Mutating a nanobody against a Clostridium antitoxin domain

Tyrosine, a broad aromatic ring tipped with a hydroxyl, is the most distinctive residue at this site. Two of them lie a helical turn apart near the C terminus of the target, an antitoxin Xre-like helix-turn-helix domain-containing protein from an unclassified Clostridium.

Target sequence: MKNDPVKQGRVFGEYEKLCGVRQGSAGKISLERQNVAPTQEQMAKGLGVDVRTLQRLKQLQTLSPDLQELISDGTVKYTTALSVWSKLSQEEQSKLIEDLGRDKIKSLTQKATEEYIQLYTNI

Starting nanobody: EVQLVESGGGLVQTGDSLRLSCAASGSSGPMGVSAWFRQAPGKQRELVARVLADGSTDYADFAKVRFTISRDTAKQTVYLQMSSLRPEDTAVYYCAVVIGSTMYWGQGTQVTVSS

This is the structural model for those sequences.
Amino acid sequence: MKNDPVKQGRVFGEYEKLCGVRQGSAGKISLERQNVAPTQEQMAKGLGVDVRTLQRLKQLQTLSPDLQELISDGTVKYTTALSVWSKLSQEEQSKLIEDLGRDKIKSLTQKATEEYIQLYTNI
Amino acid sequence: EVQLVESGGGLVQTGDSLRLSCAASGSSGPMGVSAWFRQAPGKQRELVARVLADGSTDYADFAKVRFTISRDTAKQTVYLQMSSLRPEDTAVYYCAVVIGSTMYWGQGTQVTVSS
Repeated sequence: MKNDPVKQGRVFGEYEKLCGVRQGSAGKISLERQNVAPTQEQMAKGLGVDVRTLQRLKQLQTLSPDLQELISDGTVKYTTALSVWSKLSQEEQSKLIEDLGRDKIKSLTQKATEEYIQLYTNI
Repeated sequence: EVQLVESGGGLVQTGDSLRLSCAASGSSGPMGVSAWFRQAPGKQRELVARVLADGSTDYADFAKVRFTISRDTAKQTVYLQMSSLRPEDTAVYYCAVVIGSTMYWGQGTQVTVSS
């Protein structure tokens, strides 16, 4: 997987489900091998990234599929997505993308993006 | 150049009604998402109501019963009908409208509700 944070995040999400890390508790009895279940540090090492990168990839999976596509193709920087677009629900993200279109979104500064976000913020 | 002109604000008493208008001029583009925000002294600006491009509407909890947003796309105007006004509704009310793909903000209209 090349330098596509959205695809890396999808691989991480599948790995979490298989290993039970997403449940978050080391104390659950259904995870008899909780001492074998990877910590965030162990999972990051297995994926070849640091823990901070792993957390970022995990956050990207909470974004709408539409926004993830714009991050993958470079239209939206992932830092802008995580700091600004994440204030919207996935439905609101998709609606903003539908209303503005790729070219308009690509042209926006972060400050301008924040004004559109304010208009679409969930009540 | 598009300009949004808010009107309809003023000083009223508790229980009164007001209708705010926000008219866009200088543009022939279709109206998209439209909204009213308000900002009371010392508080952050908050969404009051919005109407989406497909015509569906959303309201803040405080507005759901007493306020109605509507629009007239032929006149490029957005309205906020406010009923049963209370002193806590005192604020500057701002409209925001997306026309084409560009968002515009009005300069605000003052609403003051006396007890």

All structures and binding effects here are computed, and none comes from an experiment. Numbering is sequential along each chain, with no antibody scheme applied. Each variant is compared with the reference, the best design so far. Mutations are always in the binder, whose three binding loops are CDR1, CDR2 and CDR3.

1. Problem: The model cannot place the starting nanobody reliably on the target, so its residues have no known partners. What does M103->P do in CDR3? Solution: The variant comes out behind in the prediction and has no dependable placement either. Proline restricts the backbone and removes its amide hydrogen, which may suit this loop poorly.

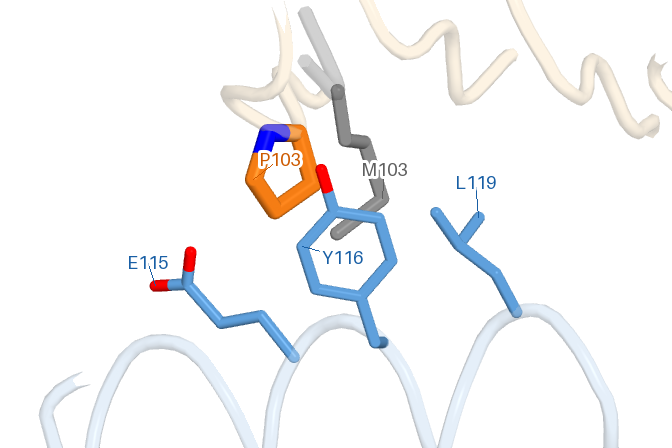
M103->P with target E115, Y116 and L119; in the close-ups, old side chains are gray, new ones orange and target residues blue. Only one of the repeated predictions is pictured each time, with dashes for its possible hydrogen bonds; the text counts only contacts that most of the models share.

2. Problem: R50->H shortens a basic side chain in CDR2, while T102->K adds one in CDR3. How does the pair fare? Solution: It is expected to hurt. Docking stays uncertain, and the two effects cannot be separated.

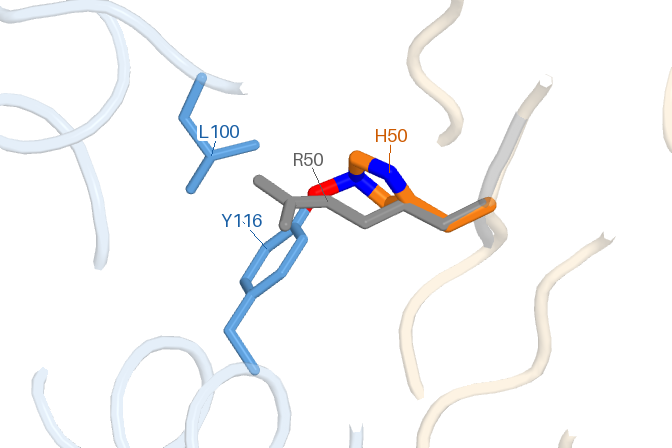
R50->H with target L100 and Y116, the old binder overlaid on the new pose.

3. Problem: What follows from changing all three loops, with V33->H, D58->N and S101->G? Solution: This variant is less likely to bind, by the model. No trustworthy interface emerges to show which mutation is responsible.

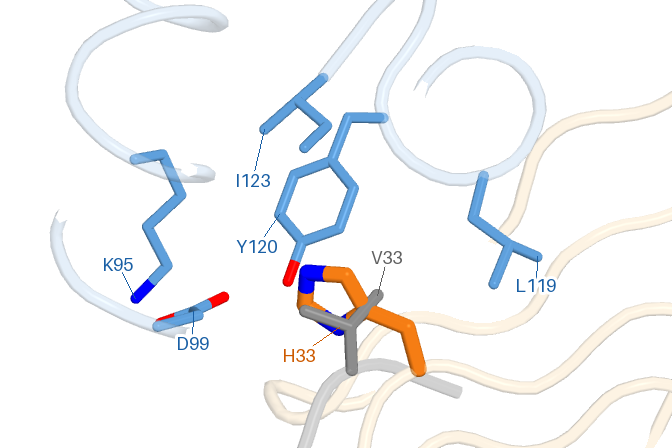
V33->H with target K95, D99, L119, Y120 and I123.

4. Problem: A96->G removes a methyl group at the base of CDR3. Does it matter? Solution: The prediction puts the variant behind. Its contacts are unknown, but glycine may loosen the strand leading into the loop.

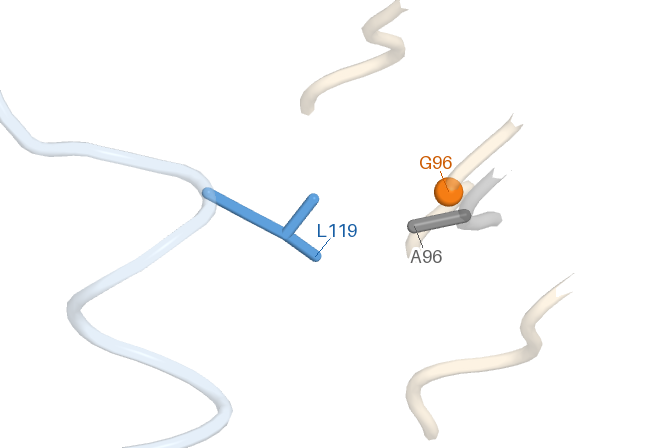
A96->G with target L119.

5. Problem: R50->F and D58->Y replace two CDR2 charges with rings, and V98->S makes a CDR3 position polar. What is the result? Solution: Together they are expected to hurt. Extra aromatic surface does not settle the binder in any one place.

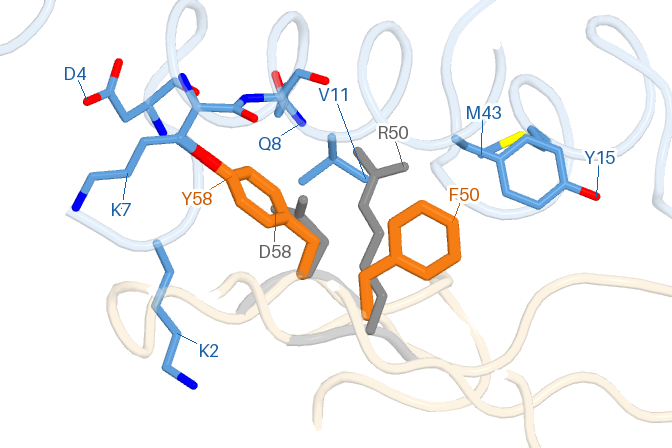
R50->F and D58->Y with target residues including K7, V11, Y15 and M43, the old binder overlaid on the new pose.

6. Problem: R50->E reverses a charge, and V98->T swaps a methyl for a hydroxyl. How do they compare with the reference? Solution: They come out behind in the prediction. With the orientation unresolved, no particular charge clash can be blamed.

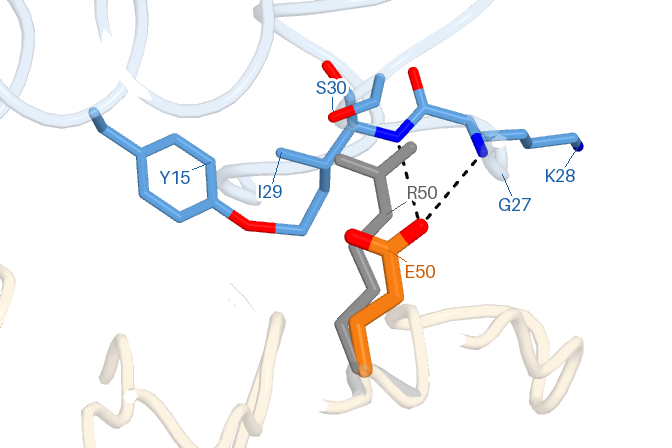
R50->E with target Y15, K28, I29 and S30, the old binder overlaid on the new pose.

7. Problem: What happens when V33->S shrinks one side chain and A96->I enlarges another? Solution: By the model, binding becomes less likely, and the pose remains doubtful. Position 96 may prefer alanine to both smaller and larger residues, though V33->S could equally explain this result.

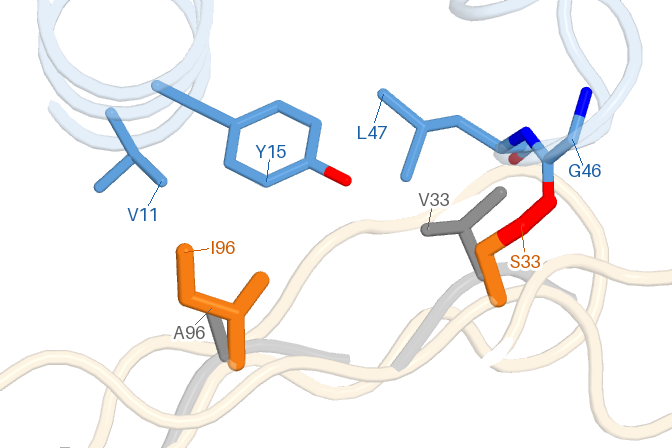
V33->S and A96->I with target V11, Y15, G46 and L47, the old binder overlaid on the new pose.

8. Problem: Y59->R trades a ring for a positive charge in CDR2. What changes? Solution: The variant is about level with the reference in the prediction. It too lacks a reliable placement, and Y59 is kept.

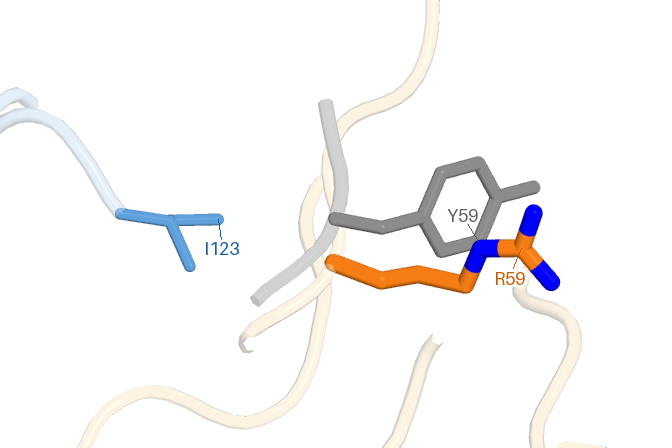
Y59->R with target I123.

9. Problem: V33->M, D54->Q and T102->Q each lengthen a loop side chain. What does the added reach do? Solution: The set is expected to hurt. There are no dependable contacts to explain why.

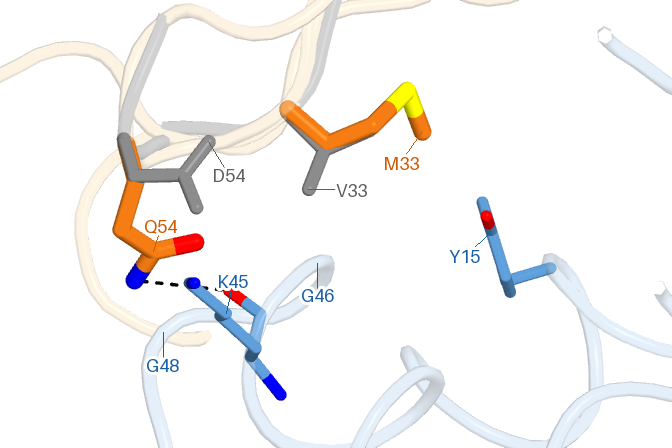
V33->M and D54->Q with target Y15, K45, G46 and G48, the old binder overlaid on the new pose.

10. Problem: A53->S adds a hydroxyl to CDR2, while V98->I and T102->I make CDR3 more hydrophobic. Where does this variant land? Solution: It falls behind in the prediction, with the complex still ill-defined and the cause unclear.

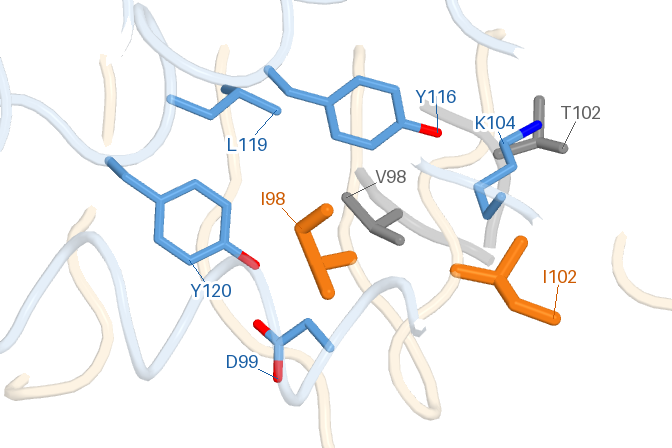
V98->I and T102->I with target D99, K104, Y116, L119 and Y120.

11. Problem: What does T102->W, a large ring in place of a small polar group, do alone? Solution: The model rates it less likely to bind and finds no firm pose. Every replacement tried here is bigger than threonine and lacks its hydroxyl, so either feature may matter.

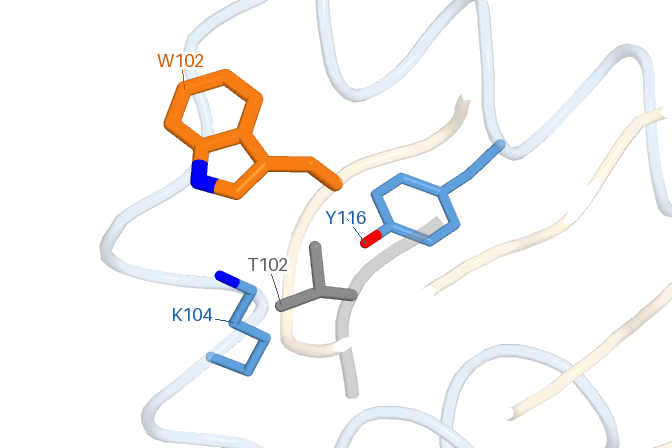
T102->W with target K104 and Y116.

12. Problem: R50->L and D58->F make CDR2 more hydrophobic, and M103->H makes CDR3 more polar. What is their joint effect? Solution: They are expected to hurt, and the interface stays undefined. All four variants that replace binder R50 trail, although each carries other mutations.

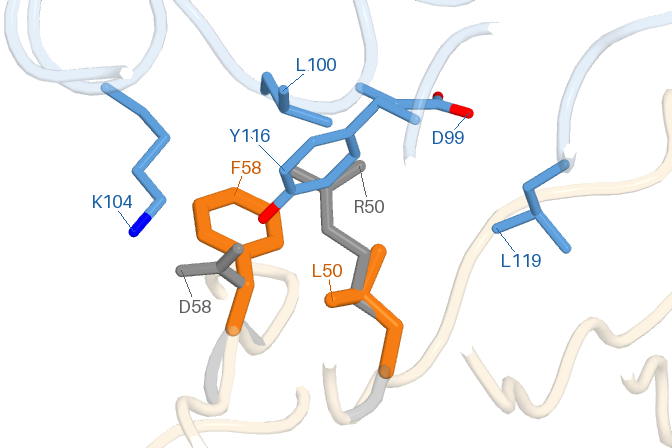
R50->L and D58->F with target D99, L100, K104, Y116 and L119, the old binder overlaid on the new pose.

13. Problem: M103->L exchanges a flexible hydrophobic side chain, with no established partner, for a branched one. How does it fare? Solution: It comes out ahead in the prediction and becomes the reference. The binder now has a credible pose: L103 rests against target E115, Y116 and L119, and its backbone hydrogen-bonds to Y116. Leucine probably fits this helix surface more snugly than methionine, without proline's backbone constraint or histidine's polarity.

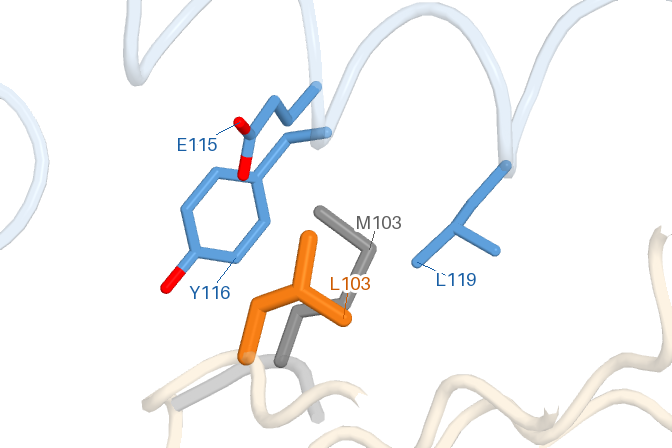
M103->L with target E115, Y116 and L119.

14. Problem: In the new reference, binder S56 has no lasting target contact and D58 lies against target I123. What do S56->T and D58->N do? Solution: The pair is expected to help, and both are carried forward. T56 still has no regular partner, and N58 only grazes I123. Binder S101 gains contact with target L100, while binder L47 leaves I123 and R50 loses its hydrogen bond to the target Y120 backbone. Removing a charge beside a hydrophobic residue may be useful, but D58->N also appears in variant 3, which trails, and these contacts do not clearly explain the gain.

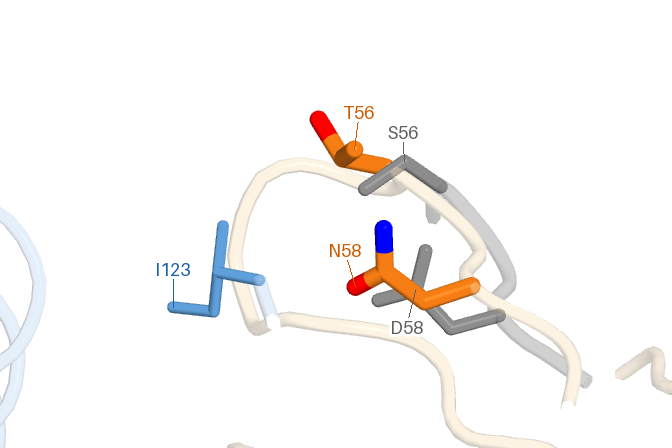
S56->T and D58->N with target I123.

15. Problem: Binder G32, in CDR1, makes no consistent contact with the target. What does G32->S do? Solution: This variant is more likely to bind, by the model, and takes over as the reference. S32 meets target D99. Binder L47 returns to I123, and A96 reaches target L119. Binder R50 regains its bond to the Y120 backbone but stops leaning on L119. Serine is less flexible than glycine, so it may steady CDR1 as well as add a contact.

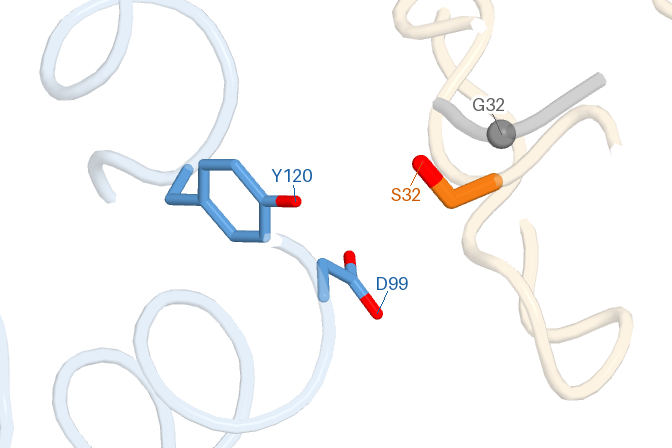
G32->S with target D99 and Y120.

16. Problem: Binder S34 has no stable partner, and A53 just brushes target D99. Binder S101 sits against target L100 and K104, with a backbone hydrogen bond to Y116. What comes of S34->T, A53->G and S101->A? Solution: The trio comes out ahead in the prediction and is kept. T34 makes no steady contact, G53 hydrogen-bonds through its backbone to D99, and A101 retains the contacts of serine. Binder V33 shifts from target Y120 to D99, and T56 gains a hydrogen bond to target K95. The S32 contact with D99 and the A96 contact with L119 disappear. Glycine may let CDR2 approach more closely, and alanine may suit the hydrophobic L100, but no mutation can be credited alone.

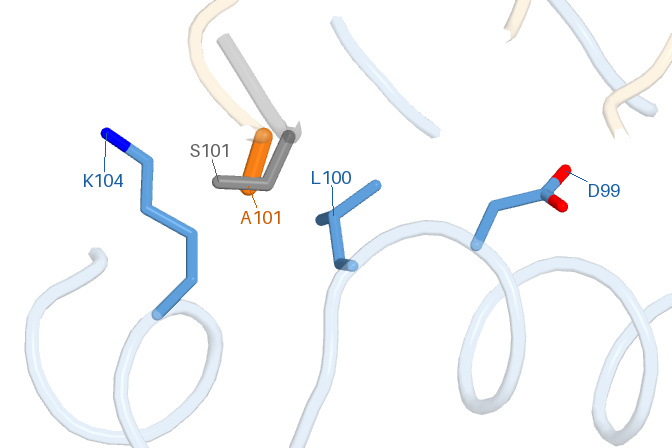
S101->A with target D99, L100 and K104.

Variant 16 is the best design overall, carrying G32->S, S34->T, A53->G, S56->T, D58->N, S101->A and M103->L. It comes out far ahead of the start in the prediction, with a moderately confident interface.

Final nanobody: EVQLVESGGGLVQTGDSLRLSCAASGSSGPMSVTAWFRQAPGKQRELVARVLGDGTTNYADFAKVRFTISRDTAKQTVYLQMSSLRPEDTAVYYCAVVIGATLYWGQGTQVTVSS

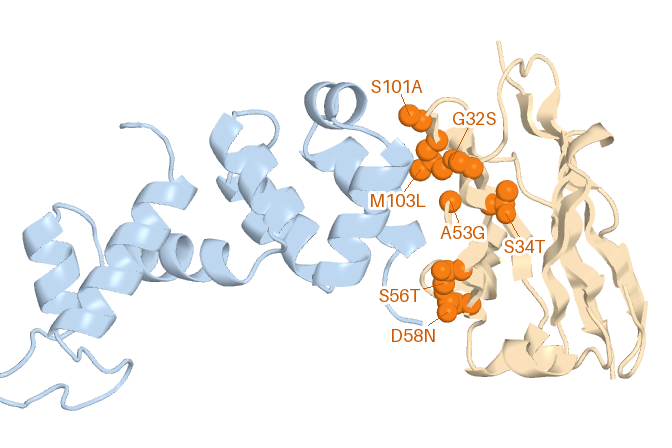
The whole final complex, with the target pale blue, the binder pale orange and side chains that differ from the start as orange spheres.

What does this target want from a binder? The predictions favor hydrophobic cover for its C-terminal helix. Leucine at binder 103, against target E115, Y116 and L119, has the clearest support. Binder V33 and framework F37 also cover target L119, while binder L52 meets Y120 and framework L47 meets I123.

Around that patch, the model favors polar partners. Binder R50 hydrogen-bonds to the backbone of target L119, Y120 and T121. Binder D54 forms a salt bridge with target K95, which T56 also bonds. Further hydrogen bonds join binder T102 to target K104, R45 to Q118, and W105 to E115. Small residues appear to suit binder 53 and 101, whose backbones reach target D99 and Y116, and serine is preferred to glycine at 32.

The predictions argue against proline at 103, glycine at 96 and tryptophan at 102, each tested alone. Replacing R50, V33 or V98 also looks unpromising, though that evidence comes only from combined mutations in designs with uncertain poses.